Sequence changes in an antibody Fv designed against HypA

The target was the bacterial hydrogenase maturation factor HypA: MHEASITESLLSLALEKATEAQAKKIISINLVVGELSGVVGDCVQFYFDAISRGTIADGAKLCFETKPTQIRCRKCQSVFTPADHEWSCPQCHETSVEIVTGRECYMESIEVE

The starting Fv, with its heavy chain (HC) and light chain (LC) each numbered sequentially, was: VH: QVQLQESGPGLVKPSETLSLTCTVSGFSVSEYDWHWVRQAPGKGLEWLGVIYQGGSTDYNTPFTSRLTISVDTSKNQFSLKLSSVTAADTAVYYCARGSPGFFDHWGQGTLVTVSS VL: EIVLTQSPDFQSVTPKEKVTITCRASQSVGELLHWYQQKPDQSPKLLIKHASTLLSGIPSRFSGSGSGTDFTLTINSLEAEDAATYYCQQYLSRTLTFGQGTKLEIK

Predicted structure:
């Protein structure tokens, strides 16, 4: 679980961007997170509320867009969404795969005053 | 390098106001959160309060009626005033720089004795 | 208010042995728990932030673990200079609190 470190980095980046825009307050932060990122949105909001106190980010709403997992079979190049921990290729049953989407974790935008 | 130095009287009479100043070098006092923490002789650490970068404050519950923390940006200092002191307020007083949620720099501490 | 309870209050320890200090929070603080070392007549010094992140310049014999309510500071091979009082600290709630401290002495 690295939500505390991720949240600290998120706060730092949001404050940097708001300062560059000469904003007085951050109202919301839009985040893109993949299912495989290990990021639990409610945990990030929980830590954010604690560590943002006294900054212009205090009270900002975190909005999460979740990206689904897609993986590619290295043998047949088929792209599929794995079902419940089942990662073998449904076409050829190969277990050698690579992740295409689902590891994202980034700040897309902020809303400021 | 960042340095914090507490200053003020080492002896304060009961019922009077304890007044301390923390002088900050190496960083602007307006860029961080600043805390006061104290330690009675032989006892543990006790958080008193914080002044945030934006000027708002939070005080530990027992001190809300007696404590004032303020910033003087022209002198690069922040200050503590604790009114109506008693012998129970005898302690080493530390100023500290807040990173969000924890203290990465501390002053050396100054002993304040409350005695008639 | 979140109460942090450390164990033990005091421990006398043989050099080069492993030392374990615990901190229990009265409610979950996630990973937002920090450890300080205070040597006699000195200011506290931050050792570990966010339960397990060792600060630069801190010897690798120090480590931290835990999440939620139960946290551990470990010194894997005690040195004489590690004789100190250790405090855990949280600031998840509006009131910042410290544990009561654990004093380590050398046998």
């Amino acid at each position: 679980m690295h939500e505390a470190s991720i949240t600290e980095s998120l706060l730092s980046l949001a404050l940097e961007k708001a300062t560059e825009a000469q904003a007085k307050k951050i109202i919301s932060i839009n985040l893109v997170v993949g299912e495989l990122s290990g990021v639990v949105g409610d945990c990030v909001q929980f830590y954010f509320d604690a560590i943002s106190r006294g900054t212009i980010a205090d009270g900002a709403k975190l909005c999460f867009e979740t990206k689904p997992t897609q993986i590619r079979c290295r043998k047949c190049q088929s792209v599929f969404t794995p079902a419940d921990h089942e990662w073998s290729c449904p076409q050829c049953h190969e277990t050698s795969v690579e992740i295409v989407t689902g590891r994202e974790c980034y700040m897309e935008s902020i809303e400021v005053e | 390098q960042v340095q914090l130095q507490e200053s003020g009287p080492g002896l304060v009479k009961p019922s009077e106001t304890l007044s301390l100043t923390c002088t900050v070098s190496g960083f602007s006092v307006s860029e961080y959160d600043w805390h006061w923490v104290r330690q009675a002789p032989g006892k543990g650490l006790e958080w008193l309060g914080v002044i945030y970068q934006g000027g708002s404050t939070d005080y530990n519950t027992p001190f809300t009626s007696r404590l004032t923390i303020s910033v003087d940006t022209s002198k690069n200092q922040f200050s503590l005033k604790l009114s109506s002191v008693t012998a129970a307020d005898t302690a080493v007083y530390y100023c500290a720089r807040g990173s969000p949620g924890f203290f990465d720099h501390w002053g050396q501490g100054t002993l304040v004795t409350v005695s008639s | 208010e979140i109460v942090l309870t450390q164990s033990p209050d005091f421990q006398s320890v043989t050099p080069k042995e492993k030392v374990t200090i615990t901190c229990r929070a009265s409610q979950s603080v996630g990973e937002l728990l920090h450890w300080y070392q205070q040597k006699p007549d000195q200011s506290p010094k931050l050792l570990i932030k966010h339960a397990s992140t060792l600060l630069s310049g801190i010897p690798s014999r120090f480590s931290g673990s835990g999440s939620g309510t139960d946290f551990t500071l470990t010194i894997n091979s005690l040195e004489a200079e590690d004789a100190a009082t250790y405090y855990c600290q949280q600031y998840l709630s509006r009131t910042l609190t410290f544990g009561q401290g654990t004093k380590l002495e050398i046998k």

All structures and effects on binding were inferred from computer predictions, not measured.

1. We begin with LC Gly30→Tyr, in CDR-L1, where the glycine only grazed target Tyr47. The predicted binding call was a large loss against the starting design, which remained the parent. The variant could not be placed on the target with confidence. A large ring may not fit so near the helix bearing target Tyr47, or the loop may need the flexibility of glycine.

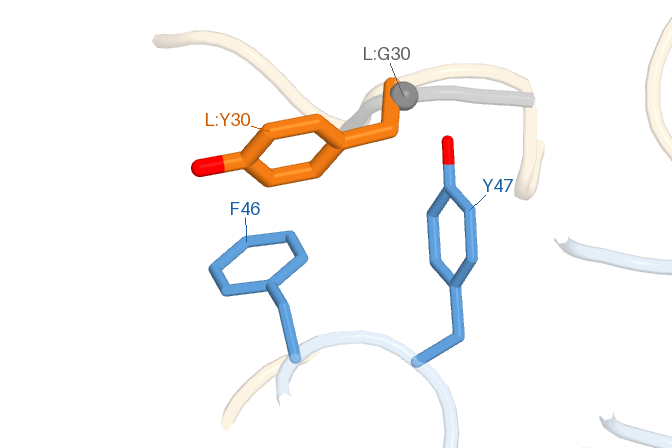
LC Gly30→Tyr is laid onto the parent's pose near target Phe46 and Tyr47, with the old residue gray, the new one orange and the target's residues blue. These views use one predicted model apiece and draw its polar contacts as dashes; the discussion ignores those that don't recur across predictions.

2. Next came two changes in CDR-H2, HC Tyr52→Glu and HC Gly54→Ser. The tyrosine had rested against target Arg53 and Gly54, both in a loop, and the HC glycine had brushed target Gly54. In this variant, the modelled bond with the target was far weaker than in the parent. No reliable pose emerged. Glutamate might have seemed a natural partner for target Arg53, but its effect could not be separated from the serine's, and both were dropped.

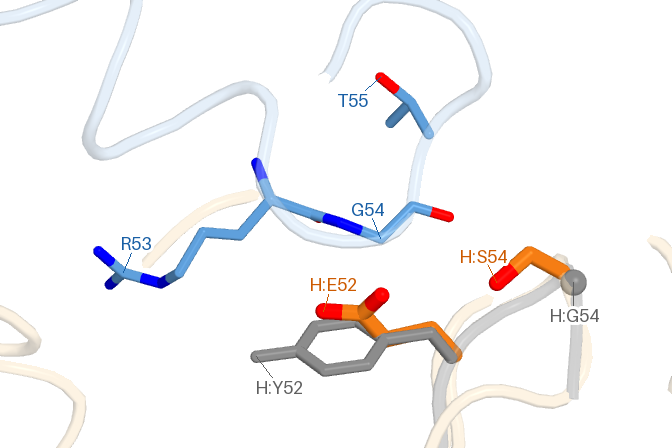
HC Tyr52→Glu and HC Gly54→Ser are overlaid on the parent's pose beside target Arg53, Gly54 and Thr55.

3. LC Tyr91→Ser shortened a CDR-L3 residue that lay against target Arg53 and hydrogen-bonded to it through the LC backbone. In predicted binding, variant versus parent was roughly a tie, and the parent stayed. Serine gave up the packing but kept the hydrogen bond, suggesting that the ring added little.

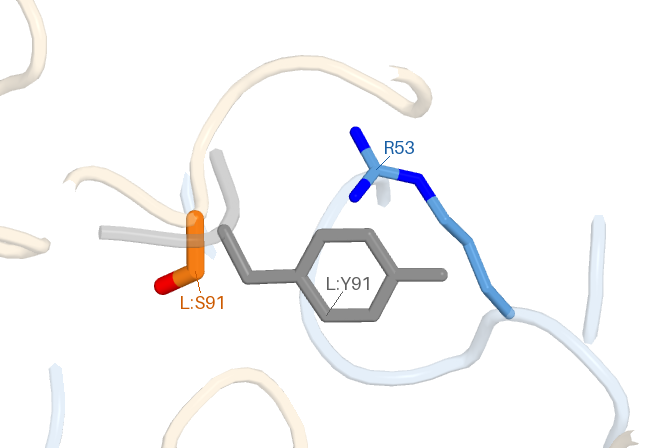
LC Tyr91→Ser is shown with target Arg53.

4. HC Tyr52→Phe removed the hydroxyl from the ring that leaned on target Arg53 and Gly54. The mutant was expected to bind about as well as the parent, and was not adopted. Phenylalanine touched the same two residues, so the hydroxyl appeared dispensable.

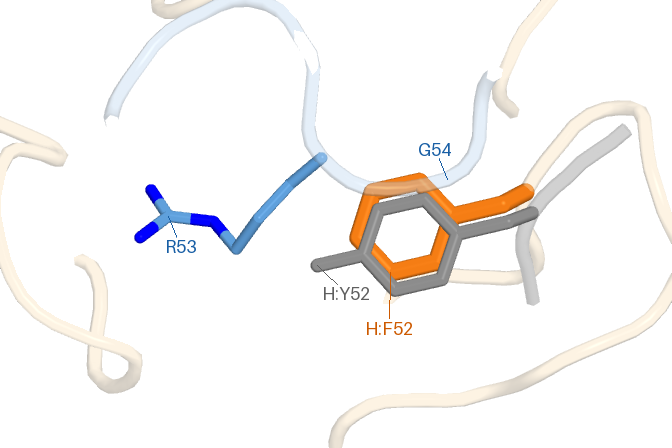
HC Tyr52→Phe appears beside target Arg53 and Gly54.

5. LC Gly30→Phe returned to the glycine at the edge of target Tyr47. The computed binding call was a loss, and the glycine stayed. The setback was smaller than with tyrosine, but again there was no trustworthy pose. Since rings with and without a hydroxyl both did harm, the likely problem was bulk or the loss of a backbone shape that glycine allows.

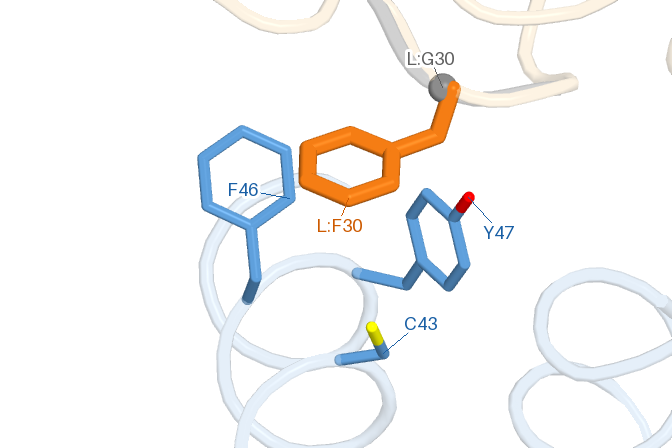
LC Gly30→Phe is superimposed on the parent's pose near target Cys43, Phe46 and Tyr47.

6. HC Phe102→Ile changed a CDR-H3 residue that only just reached target Glu8. In this variant, the predicted bond with the target was about as strong as in the parent, which was retained. Isoleucine made no consistent target contact. The hydrogen bond from LC Glu31 to the backbone of target Ala4 also disappeared, as did the salt bridge from LC Lys49 to target Glu8. The contacts did not explain why those losses cost so little.

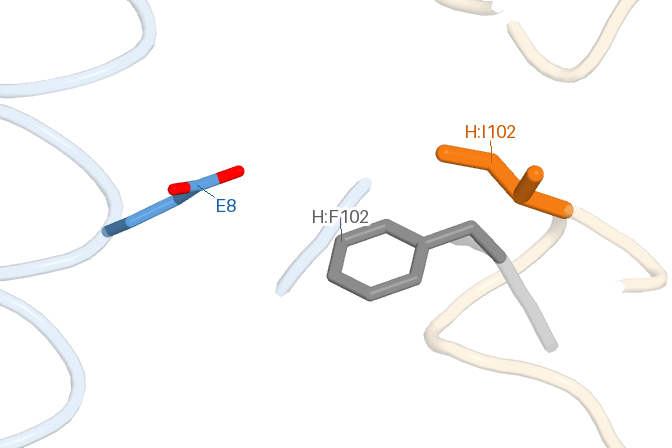
HC Phe102→Ile is drawn with target Glu8.

7. LC Leu32→Trp enlarged a CDR-L1 side chain that sat against target Tyr47. In modelled binding, the advantage went to the parent by a wide margin. The variant had no dependable placement. Tryptophan was probably too large for the space that leucine occupied against the target helix.

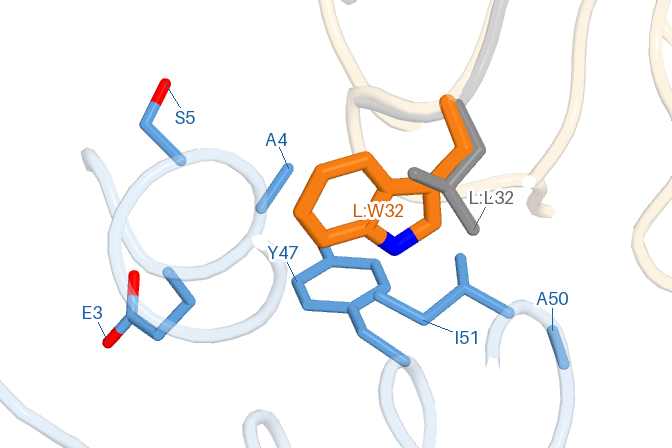
LC Leu32→Trp is laid onto the parent's pose among target Ala4, Tyr47, Ala50 and Ile51.

8. LC Leu32→Ile replaced the same leucine, on target Tyr47, with its isomer. This mutant was predicted to bind far less avidly than the parent and was set aside. It too lacked a convincing pose. Isoleucine is just as large and similarly hydrophobic but branches nearer the backbone, so the position seemed to select for shape as well as size.

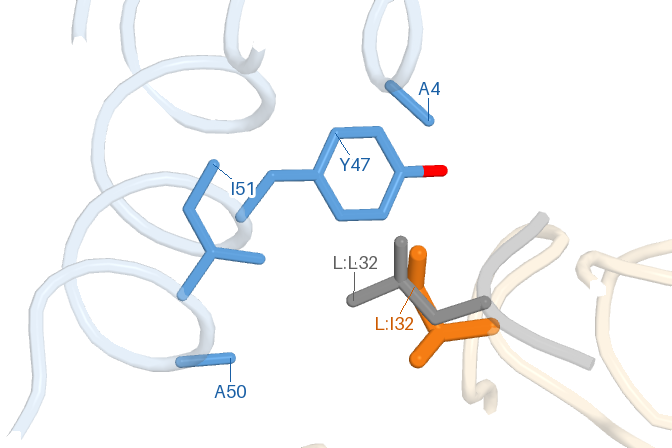
LC Leu32→Ile is shown with target Ala4, Tyr47, Ala50 and Ile51.

9. LC Tyr91→Asp put an acid where tyrosine had met target Arg53 through packing and a backbone hydrogen bond. The predicted binding call was a large loss, so the parent stood. No pose was secure enough to read contacts from. Because serine had been tolerated, removing the ring was an unlikely cause. More plausibly, the carboxylate was costly to bury or disturbed the loop, even with an arginine nearby.

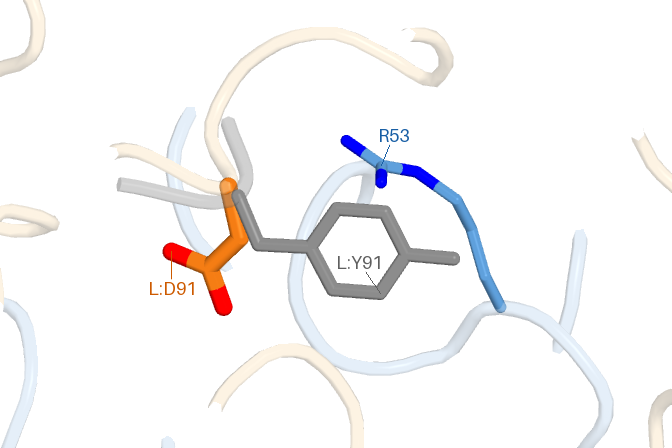
LC Tyr91→Asp appears next to target Arg53.

10. HC Tyr52→Asn and HC Gly54→Asn together replaced the ring lying on target Arg53 and Gly54 and the glycine that skimmed target Gly54. In this variant, the computed bond with the target was stronger than in the parent, and both changes were carried forward. HC Asn52 still touched target Gly54. HC Asn54 packed there too and formed two hydrogen bonds to that residue's backbone, one from its own backbone and one from its side chain. The neighbouring HC Gln53 added another backbone-to-backbone bond with target Gly54. Glycine leaves its main chain accessible, so this polar pairing probably accounted for the gain, although neither change could be credited alone.

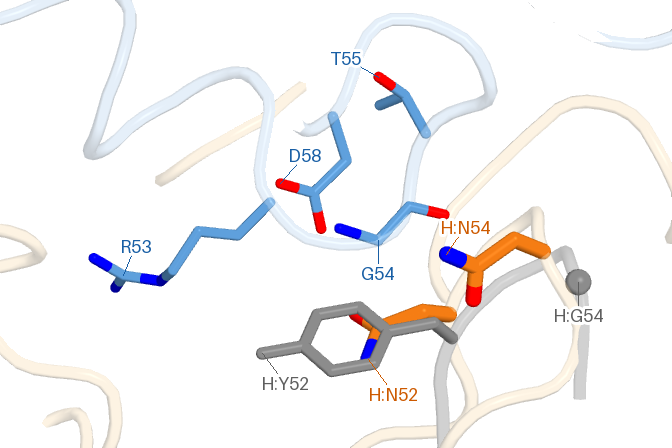
HC Tyr52→Asn and HC Gly54→Asn are drawn with target Arg53, Gly54, Thr55 and Asp58.

11. On this new parent, LC Lys49→His altered a framework residue that formed a salt bridge with target Glu8. Predicted binding strongly favored the parent. The variant could not be positioned reliably. Histidine is shorter and mostly uncharged, so it was probably a poor partner for the glutamate. That may not be the whole story, since the same bridge had vanished in variant 6 at no evident cost.

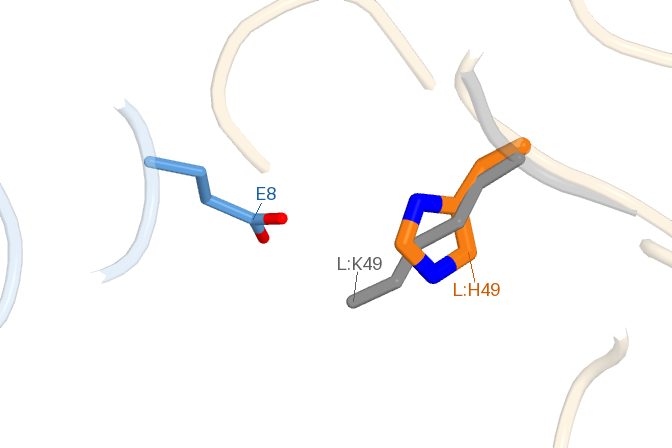
LC Lys49→His is overlaid on the parent's pose beside target Glu8.

12. LC Arg94→Asp reversed the charge of a CDR-L3 residue that lay against target Arg53, positive beside positive. The mutant was expected to bind far less avidly than the parent and was discarded. Its pose was uncertain. Arginines can stack despite their like charges, and that packing may have been worth more than any attraction a short aspartate could offer.

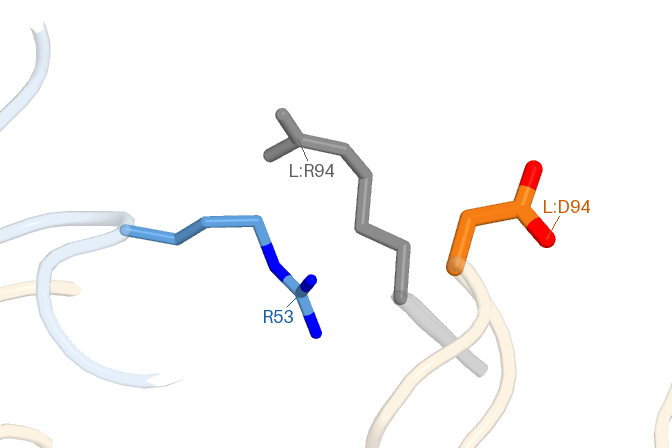
LC Arg94→Asp is superimposed on the parent's pose next to target Arg53.

13. The next variant combined LC His50→Ser with LC Arg94→Asp. The histidine, in CDR-L2, had contacted target Ala4 and Glu8 and hydrogen-bonded to target Ser5, while the arginine had rested on target Arg53. The modelled binding call was a large loss, and neither change was kept. No credible pose was found. The aspartate alone had already been very damaging, so we could conclude only that the serine did not rescue it.

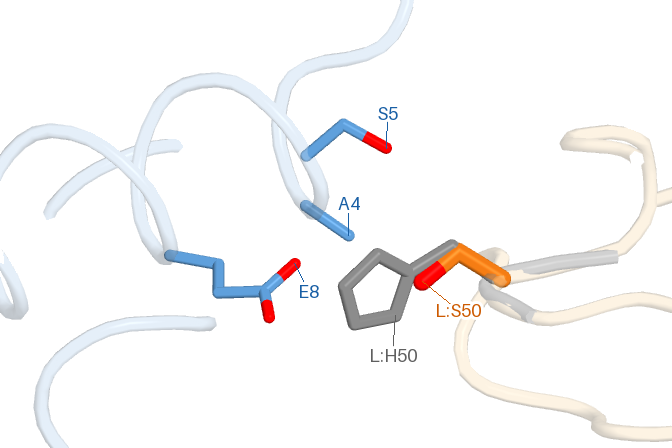
LC His50→Ser is laid onto the parent's pose near target Ala4, Ser5 and Glu8.

14. LC His50→Tyr put a larger ring in place of that histidine, against target Ala4, Ser5 and Glu8. In this variant, the predicted bond with the target was about as strong as in the parent, so histidine stayed. Tyrosine packed against all three residues without the hydrogen bond to target Ser5, and HC Asn54 lost its side-chain bond to target Gly54. The broader packing may have offset those losses.

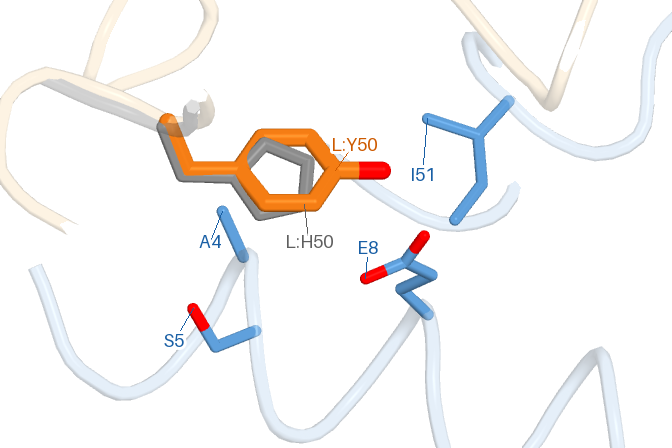
LC His50→Tyr is shown with target Ala4, Ser5, Glu8 and Ile51.

15. HC Gln53→Pro came together with LC Glu31→Gln. HC Gln53 had paired backbone to backbone with target Gly54. LC Glu31, close to the like charge of target Glu3, had packed against target Ala4 and Tyr47, hydrogen-bonding to the backbone of the first and through its own backbone to the second. In computed binding, the parent held a large advantage. The variant gave no clear pose. Proline might have distorted CDR-H2, or neutral glutamine might have suited the start of the target helix less well, since exposed backbone NH groups there tend to favor a negative charge. Either or both could have been responsible.

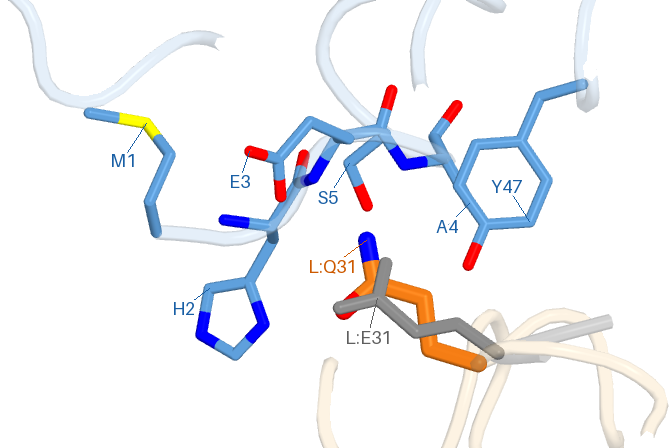
LC Glu31→Gln is overlaid on the parent's pose among target His2, Glu3, Ala4 and Tyr47.

16. HC Phe102→Tyr added a hydroxyl to a ring that, in this parent, rested on target Glu8. The mutant was predicted to bind more avidly than the parent and took its place. Tyrosine preserved the packing and added a hydrogen bond to target Glu8. That bond was the likely source of the gain, as neither the phenylalanine nor the isoleucine side chain could donate one.

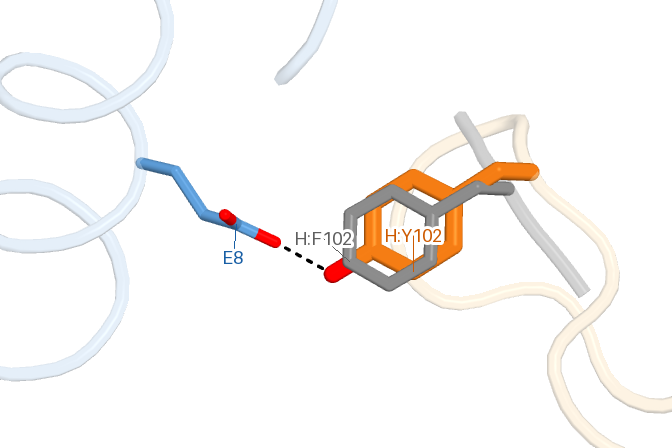
HC Phe102→Tyr appears beside target Glu8.

17. HC Pro100→Tyr replaced a CDR-H3 proline that touched target Glu8 and Ile51. The predicted binding call was a gain, and the change was kept. Tyrosine retained both contacts, reached target Leu11 and Ser12, and hydrogen-bonded to that serine. Meanwhile LC His50 exchanged its bond to target Ser5 and its packing against target Glu8 for a hydrogen bond to that glutamate. The larger ring probably helped by covering more of the two target helices while giving its hydroxyl a partner.

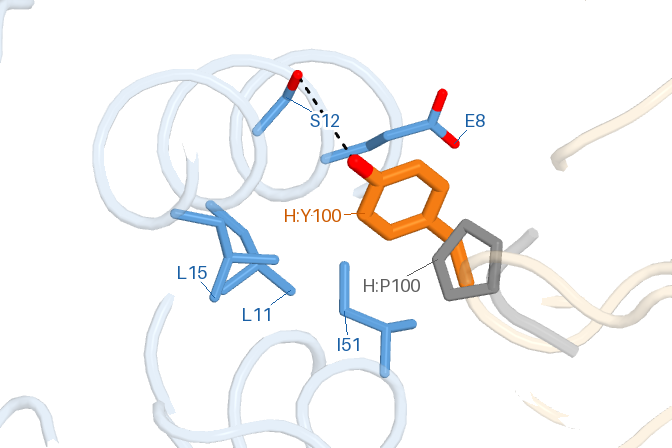
HC Pro100→Tyr is drawn with target Glu8, Leu11, Ser12, Leu15 and Ile51.

The best design overall was variant 17, carrying HC Tyr52→Asn, HC Gly54→Asn, HC Pro100→Tyr and HC Phe102→Tyr. It was predicted to bind far better than the start, and its interface was modelled with confidence.

Its sequence was: VH: QVQLQESGPGLVKPSETLSLTCTVSGFSVSEYDWHWVRQAPGKGLEWLGVINQNGSTDYNTPFTSRLTISVDTSKNQFSLKLSSVTAADTAVYYCARGSYGYFDHWGQGTLVTVSS VL: EIVLTQSPDFQSVTPKEKVTITCRASQSVGELLHWYQQKPDQSPKLLIKHASTLLSGIPSRFSGSGSGTDFTLTINSLEAEDAATYYCQQYLSRTLTFGQGTKLEIK

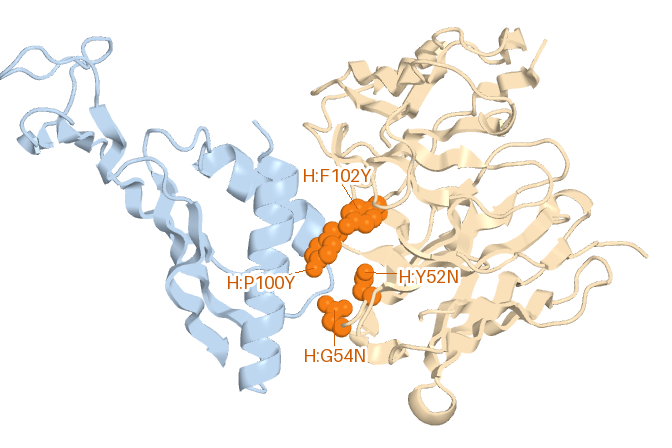
The whole final complex is shown with the target pale blue, the binder pale orange and the side chains that differ from the start as orange spheres.

So what did HypA want from a binder? Along the helix containing target Glu8, the predictions favored rings that could both pack and hydrogen-bond. HC Tyr100 spanned target Leu11, Ser12 and Ile51, while HC Tyr102 joined LC His50 and the positive LC Lys49 around target Glu8. Tyrosine served about as well as histidine at LC position 50.

Near target Ala4 and Tyr47, they favored keeping glycine at LC position 30 and leucine at LC position 32. Between them, LC Glu31 bonded to the target backbone, although it was never changed on its own.

At the target's Arg53 and Gly54 loop, they favored backbone hydrogen bonds. The main chain of LC residues 91 to 93 held target Arg53, with the long side chain of LC Arg94 alongside, and the neutral, polar pair of HC Asn52 and Asn54 met target Gly54.

The predictions argued against aromatic rings at LC position 30, tryptophan or isoleucine at LC position 32, and histidine at LC position 49. They also argued against adding acids simply because target Arg53 was close: every variant that did so was predicted to bind far more weakly.